A protein surface where helices lie beside β-strands poses a mixed chemical problem. A binder must cover nonpolar side chains while satisfying any charged or hydrogen-bonding groups that it takes away from water. Here the binder was a nanobody, and the target was a Dabb family protein from Candidatus Egerieicola, or possibly one domain of it. All structures and binding effects described here were computed, not measured.

Target sequence: MVQHFLLWRFTDEIRAGDTAPYLEQIADSVATLSQIPQVLSAGIRPLLPGGEWDFLFCVTVQDITQIPVYQNHPLHQAHQKRCQDWLVKRTAFDVQVLDNE

Starting nanobody: QVQLQESGGGLVQAGESLRLSCAASGGTSGLLIMGWFRQAPGKEREFVASISVSSSKSYAMDFVKGRFTISRDNSKNTLYLQMNSLKPEDTAVYYCAAISPGDRDDYPDEFRYWGQGTQVTVSS

Co-folded model of the target and the binder:
């Protein structure tokens, strides 16, 4: 299995206030990605304050060739449209899930 | 600095086959994934198939499964799409695309490198 991780940063306006309502809406939106057949799991984890990034996104797929499948799915596009105006930058990385995990 | 060049498109009859090629050049060491997309007139670009450069494991979307086969020749840095049993609905511009490790720090779109496209037209 492969996990596709993204770190995301909110706009400065959102970061200056209460981020909890945005995190809740993003978590709800991410939950809809589980309807995509290739998505084994999806979720977010808020980061502790003080860094460059605000939350971690993770999606789990069977193998790396399925990342483009999930990314080009209409449900993923709908998720992006719901959240895109809140976010200003990201960074991504993929990890292999080891068999004994 | 990866450069992708598609070839092999053309006009064919329904039921016939075509093989698309994509030559990769430039900094091709470290490519992770290569894939094919297509865009029909007036429609959004859609994902067709992908292949892992390291493992040669592949995936194709259900709408082409059993008809299209993605493959890669490591010695030539060439990606292929074998398209069998072509239908008029397969008419589109086909794009080769690729991901490398350094491209994952930017925009939501994971495929940074794109070819110019090759036209496939399937007549009834």
């Amino acid at each position: 299995m492969v996990q596709h991780f993204l770190l995301w940063r909110f706009t400065d306006e959102i970061r200056a206030g209460d981020t909890a309502p945005y995190l809740e809406q993003i978590a709800d939106s991410v939950a809809t990605l589980s309807q995509i057949p290739q998505v084994l799991s999806a979720g977010i984890r808020p980061l502790l304050p003080g860094g460059e990034w605000d939350f971690l996104f993770c999606v789990t797929v069977q193998d790396i060739t399925q990342i483009p499948v999930y990314q080009n799915h209409p449900l993923h596009q709908a998720h992006q449209k719901r959240c895109q105006d809140w976010l200003v930058k990201r960074t991504a990385f993929d990890v292999q899930v080891l068999d004994n995990e | 600095q990866v450069q992708l060049q598609e070839s092999g498109g053309g006009l064919v009859q329904a039921g016939e086959s075509l093989r698309l090629s994509c030559a990769a050049s430039g900094g091709t060491s470290g490519l992770l994934i290569m894939g094919w997309f297509r865009q029909a007139p007036g429609k959004e670009r859609e994902f067709v198939a992908s292949i892992s450069v390291s493992s040669s494991k592949s995936y194709a979307m259900d709408f082409v499964k059993g008809r299209f086969t993605i493959s890669r020749d490591n010695s030539k840095n060439t990606l292929y799409l074998q398209m069998n049993s072509l239908k008029p609905e397969d008419t589109a511009v086909y794009y080769c695309a690729a991901i490398s490790p350094g491209d994952r720090d930017d925009y939501p779109d994971e495929f940074r490198y794109w070819g110019q496209g090759t036209q496939v037209t399937v007549s009834s």

Residues are numbered sequentially along each chain, not by an antibody scheme. Each mutant was made from, and compared with, the working design, the best nanobody so far.

## Mutant 1: Ser50Gly

The starting nanobody had no reliable placement on the target, so no partner could be assigned to its CDR2 residue Ser50. With glycine there, predicted affinity was lower. The placement remained uncertain, leaving no contacts to explain the decline.

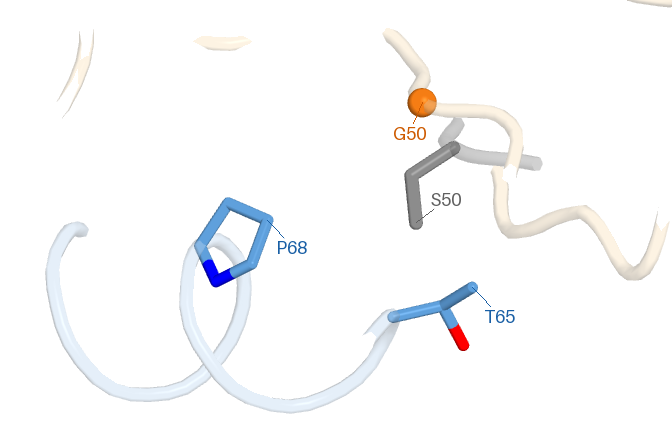
Ser50Gly with target Thr65 and Pro68, showing the old side chain in gray, the new in orange and target residues in blue. Each close-up shows one of several predicted models, with close polar atoms joined by dashes; the discussion ignores those that don't recur across predictions.

## Mutant 2: Gly30Asn and Asp103Gln

These edits added an amide to CDR1 and removed a negative charge from CDR3, at positions with no known partners. Predicted affinity increased, and the mutant became the working design. Neither new residue touched the target consistently, so the contacts did not explain the gain.

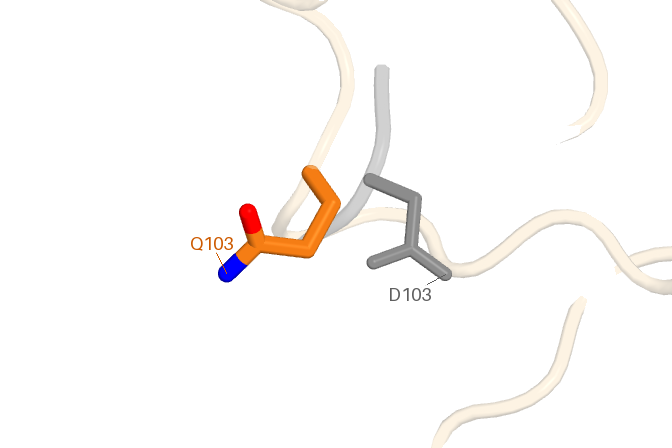
Asp103Gln, with no target residue near enough to draw.

## Mutant 3: Asp109Pro

Asp109 in CDR3 had no persistent contact with the target. Proline was predicted to destabilize the complex greatly, and no dependable pose remained. Its ring restricts the backbone and removes an NH donor, which may have disturbed the loop's shape.

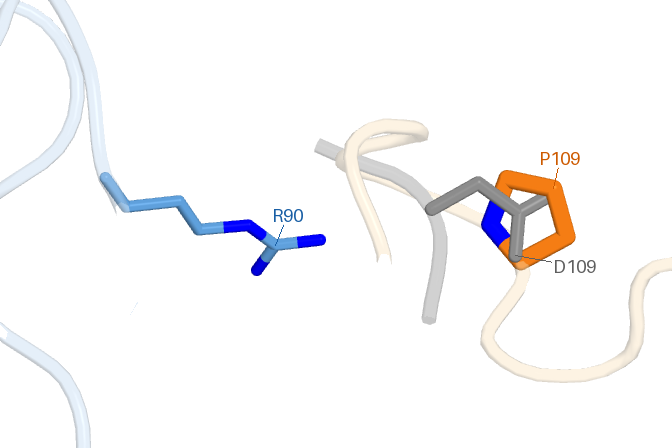
Asp109Pro with target Arg90.

## Mutant 4: Leu32Val and Phe111Tyr

Leu32 in CDR1 rested against target Ile64, and Phe111 in CDR3 against target Pro68. Predicted affinity fell sharply, and the nanobody could no longer be placed reliably. Reshaping one nonpolar contact or adding a hydroxyl to the other could have spoiled the fit.

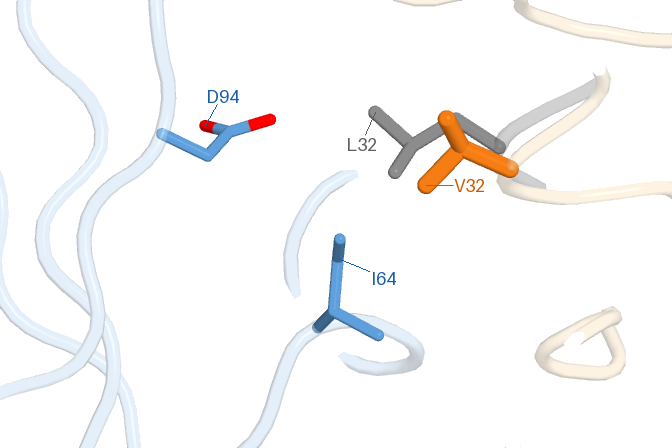
Leu32Val with target Ile64 and Asp94.

## Mutant 5: Ser52Thr and Asp106Asn

Ser52 in CDR2 grazed target Ile64 and Thr65, while Asp106 in CDR3 made a backbone hydrogen bond to target Arg90. The pair was predicted to diminish binding severely, and the pose became uncertain. Threonine may have been too bulky, or the lost negative charge may have mattered beside the arginine.

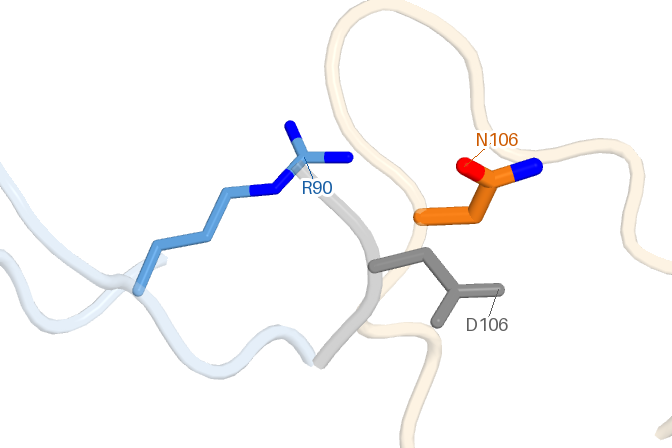
Asp106Asn with target Arg90.

## Mutant 6: Ser52Pro and Tyr107Phe

The same lightly touching serine was replaced along with CDR3's Tyr107, which lay against target Trp8 and Arg90. Predicted affinity was much lower, with no trustworthy pose. Phenylalanine keeps the ring, so suspicion fell on the missing hydroxyl or on a poor fit for proline in CDR2.

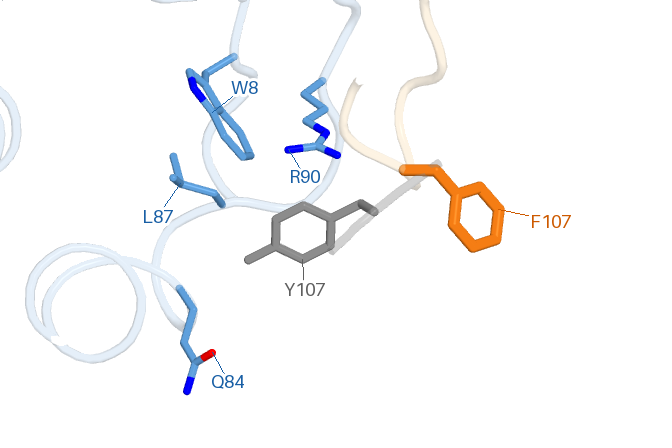
Tyr107Phe, overlaid on the earlier design's pose, with target Trp8, Gln84, Leu87 and Arg90.

## Mutant 7: Tyr59Arg

Tyr59 in CDR2 hydrogen-bonded to target Gln38 and covered target Val69. This edit alone was predicted to destabilize the complex strongly, leaving the placement unresolved. Arginine can donate hydrogen bonds, but its flexible, charged side chain probably covered the valine less well than an aromatic ring.

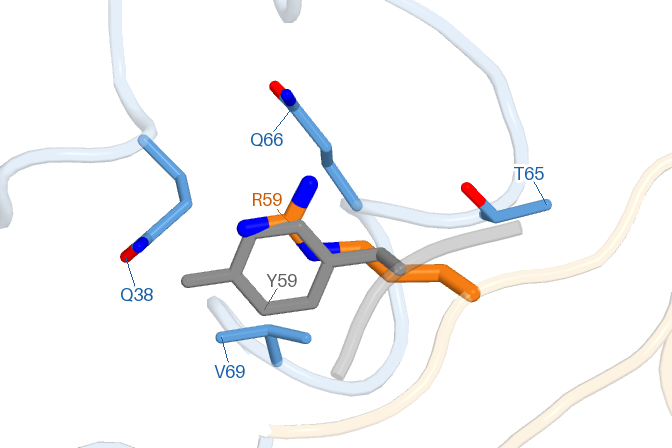
Tyr59Arg with target Gln38, Thr65, Gln66 and Val69.

## Mutant 8: Ser52Ala and Ile99Tyr

Ser52 only brushed target Ile64 and Thr65, and Ile99 in CDR3 had no steady partner. Together the edits were predicted to boost binding, and both entered the working design.

Ala52 kept the light contact, while Tyr99 lay against target His4 and Asp94 and hydrogen-bonded to the aspartate. The nanobody's Gly102, Gln103 and Arg104 gained backbone hydrogen bonds with target Ala92, Thr91 and Arg90, respectively. In exchange, its Arg104 lost a salt bridge to target Asp94, and its Met61 left target Val69. Tyrosine's reach and hydroxyl may have helped seat CDR3 along the strand, although alanine's share could not be separated.

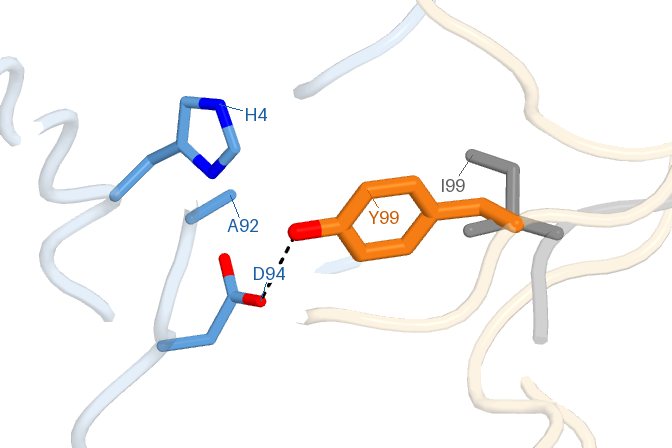
Ile99Tyr with target His4, Ala92 and Asp94.

## Mutant 9: Pro108Gly

Pro108 in CDR3 made only glancing contact with target Gln80 and Arg90. With glycine, predicted affinity was much higher, and the edit was carried forward.

Gly108 made a backbone hydrogen bond to target Arg90, and neighboring Asp106 formed a salt bridge with the same arginine. The nanobody's Tyr107 gained packing on target Gln80 and Leu87, though its Phe37 lost target Asn72. Glycine's small size and backbone freedom probably let the loop settle, improving what its neighbors could reach.

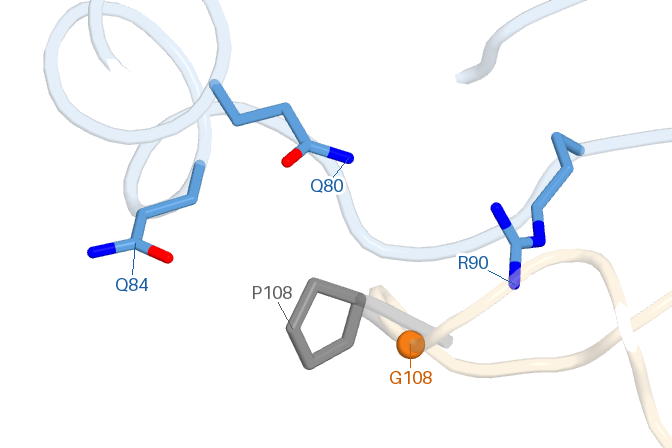
Pro108Gly with target Gln80, Gln84 and Arg90.

## Mutant 10: Gln103Ser and Glu110Gln

In CDR3, Gln103 packed against target Trp53 and Thr91, with a backbone hydrogen bond to the latter. Glu110 hydrogen-bonded to target His4 and Gln71 and touched Leu6. Predicted affinity decreased steeply.

Ser103 held target Thr91 but no longer reached Trp53, and Gln110 shifted to target Arg90 and Ala92. The nanobody's Asp106 lost its backbone bond to that arginine. Unlike a carboxylate, an amide both donates and accepts hydrogen bonds, which may have encouraged the change of partners.

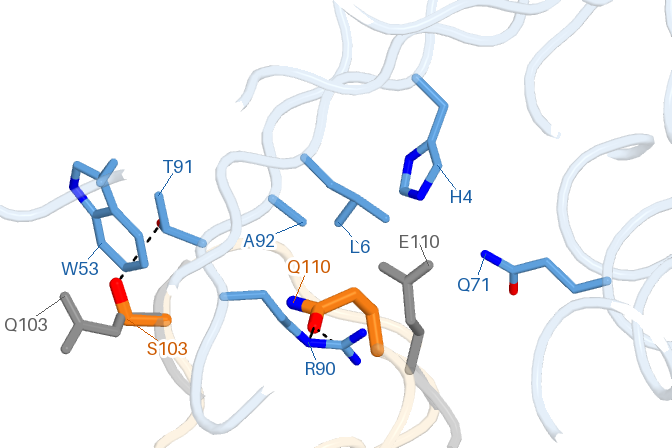
Glu110Gln and Gln103Ser with target His4, Leu6, Trp53, Gln71, Arg90, Thr91 and Ala92.

## Mutant 11: Pro101Arg and Gly102Lys

In CDR3, Pro101 skimmed target Ala92, Phe93 and Asp94, and Gly102 paired backbone to backbone with Ala92. The edits were predicted to diminish binding greatly. Neither new residue kept a steady contact, and the nanobody's Leu32, Ile33 and Tyr99 each lost some packing, though Tyr99 gained target Ile67. Long side chains probably did not suit this close approach to the strand.

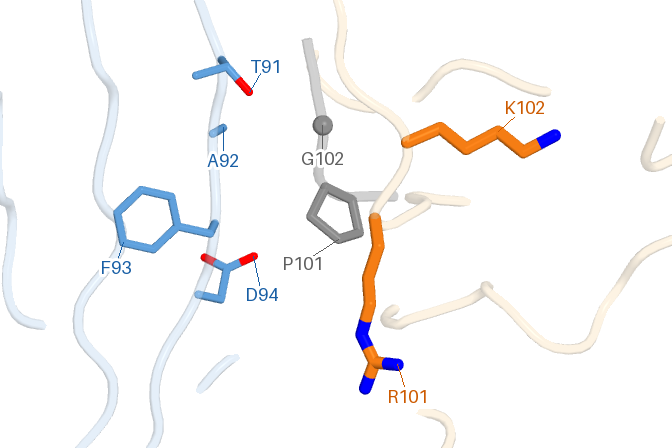
Gly102Lys and Pro101Arg with target Thr91, Ala92, Phe93 and Asp94.

## Mutant 12: Ile51Val and Pro101Asp

Ile51 in CDR2 just reached target Thr65, and Pro101 lightly touched the strand from Ala92 to Asp94. Predicted affinity was lower. Both replacements kept these faint contacts, while the nanobody's Leu32 lost target Asp94 and its Tyr59 and Met61 regained partners. The contacts gave no clear explanation, although losing proline's rigidity may have hurt both here and in the previous mutant.

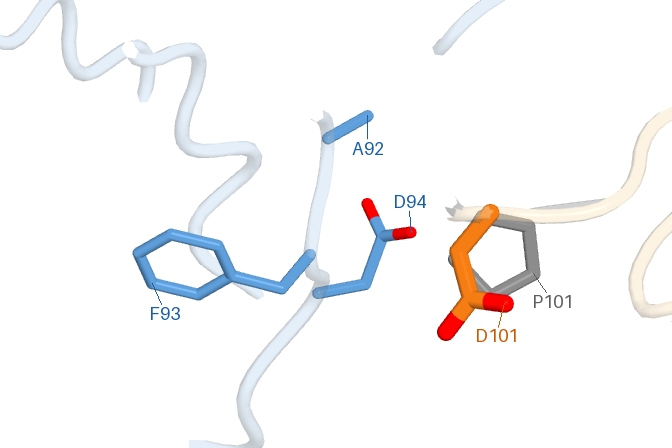
Pro101Asp with target Ala92, Phe93 and Asp94.

## Mutant 13: Leu32Phe and Tyr59Gln

The nanobody's Leu32 spanned target Ile64 and Asp94, and its Tyr59 rested on target Val69. A large decrease in predicted affinity followed. Phe32 touched only Ile64, Gln59 met target Thr65 and Val69, and the nanobody's Ile33 and Tyr99 lost packing. As with valine at 32 and arginine at 59, the replacements may have lacked the shapes these sites needed.

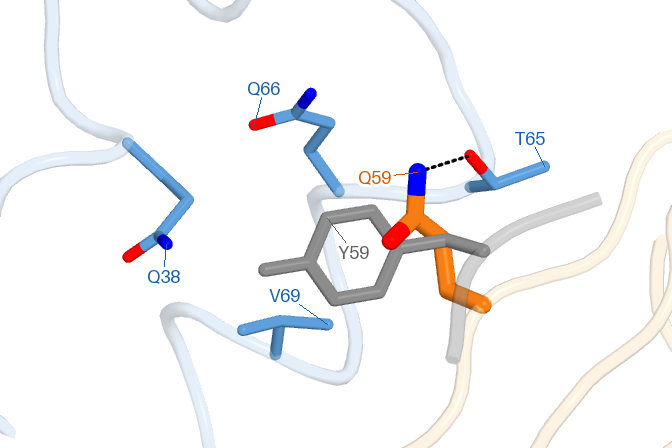
Tyr59Gln with target Gln38, Thr65, Gln66 and Val69.

## Mutant 14: Arg104Tyr and Tyr107Asp

The nanobody's Arg104 paired its backbone with target Arg90, bringing two positive charges close together. Its Tyr107 lay against target Trp8, Gln80, Gln84 and Leu87. The edits were predicted to destabilize the complex. Tyr104 merely grazed target Arg90 and Thr91, and Asp107 had no steady partner. Any relief of charge repulsion was apparently outweighed by lost backbone pairing and aromatic packing.

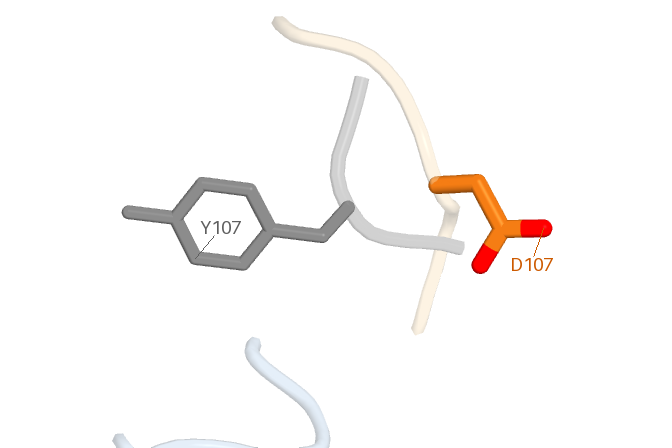
Tyr107Asp, with the old binder overlaid on the new pose and no target residue near enough to draw.

## Mutant 15: Ile33Asn and Gly108Ala

Ile33 in CDR1 nestled against target Ile64 and Ile67, and Gly108 made its backbone bond to target Arg90. Predicted affinity was far lower. Asn33 hydrogen-bonded to the backbone of target Ile64 but lost Ile67. Ala108 kept the bond to Arg90, yet the nanobody's Asp106 lost its salt bridge, which had also been absent with proline at 108. Either a polar group on a nonpolar patch or a less pliable loop could have been responsible.

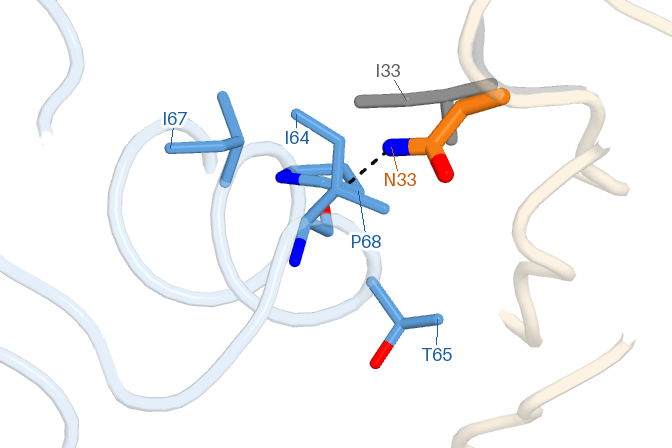
Ile33Asn with target Ile64, Thr65, Ile67 and Pro68.

## Mutant 16: Tyr99Ile and Gly102Met

The nanobody's Tyr99 engaged target His4 and Asp94, while its Gly102 paired with the backbone of target Ala92. These edits were predicted to destabilize the complex greatly. Ile99 only brushed target Pro68, and Met102 made no lasting contact. Methionine, like lysine before it, coincided with lost strand pairing, suggesting a need for glycine, although removing the tyrosine could also account for the decline.

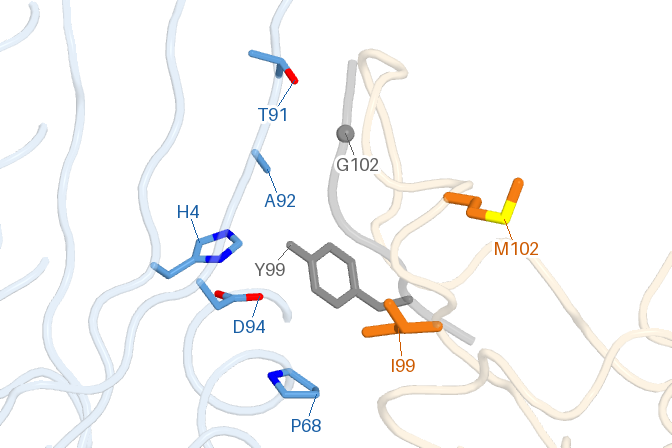
Tyr99Ile and Gly102Met with target His4, Pro68, Thr91, Ala92 and Asp94.

## Mutant 17: Leu32Glu and Ala52Tyr

The nanobody's Leu32 touched target Ile64 and Asp94, and its Ala52 sat at the edge of target Ile64 and Thr65. Predicted affinity dropped sharply, and no reliable pose survived. Glutamate would bring like charge toward Asp94, while tyrosine may have crowded a position where threonine and proline had also accompanied large losses.

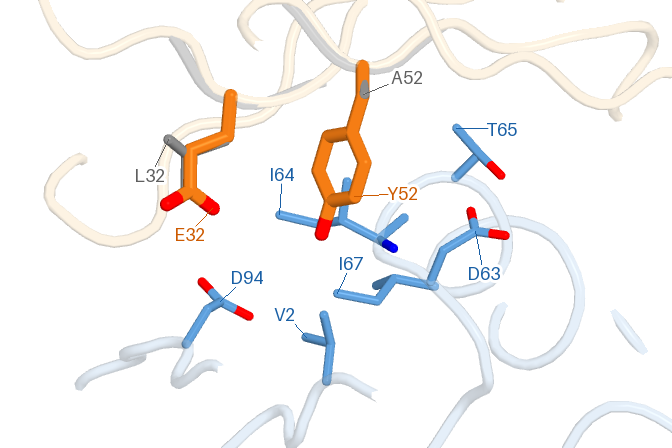
Ala52Tyr and Leu32Glu, overlaid on the earlier design's pose, with target Asp63, Ile64, Thr65, Ile67 and Asp94.

## What the predictions favored

Mutant 9 was the best design overall, carrying Gly30Asn, Ser52Ala, Ile99Tyr, Asp103Gln and Pro108Gly. Its predicted affinity was far higher than that of the starting nanobody, and its interface was modelled with confidence.

Final nanobody: QVQLQESGGGLVQAGESLRLSCAASGGTSNLLIMGWFRQAPGKEREFVASIAVSSSKSYAMDFVKGRFTISRDNSKNTLYLQMNSLKPEDTAVYYCAAYSPGQRDDYGDEFRYWGQGTQVTVSS

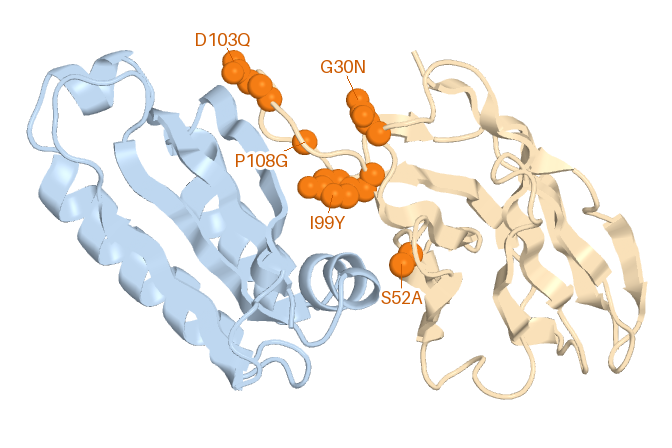
The final complex, with the target in pale blue, the binder in pale orange and side chains that differ from the start as orange spheres.

On the target's helical patch, the predictions favored nonpolar cover. The nanobody's Leu32 and Ile33 met target Ile64, its Phe47 and Phe111 met target Pro68, and its Tyr59 met target Val69. Nearby, binder position 52 did best when small, and Ser50 hydrogen-bonded to the backbone of target Thr65.

Along the target strand from Arg90 to Ala92, they favored backbone hydrogen bonds from the nanobody's Gly102, Gln103 and Arg104. Target Arg90 was also held by an acidic Asp106, apparently helped by a flexible Gly108. Binder tyrosines served the flanks, Tyr99 at target His4 and Asp94, and Tyr107 at target Trp8 and Leu87, while Glu110 offered a carboxylate to target His4 and Gln71.

The predictions argued most directly against proline at binder positions 108 and 109, arginine at 59 and glycine at 50. Paired edits suggested, less certainly, avoiding bulk at 52 and 102, polar groups at 32 and 33, replacement of Pro101, and neutral amides in place of the acids at 106 and 110.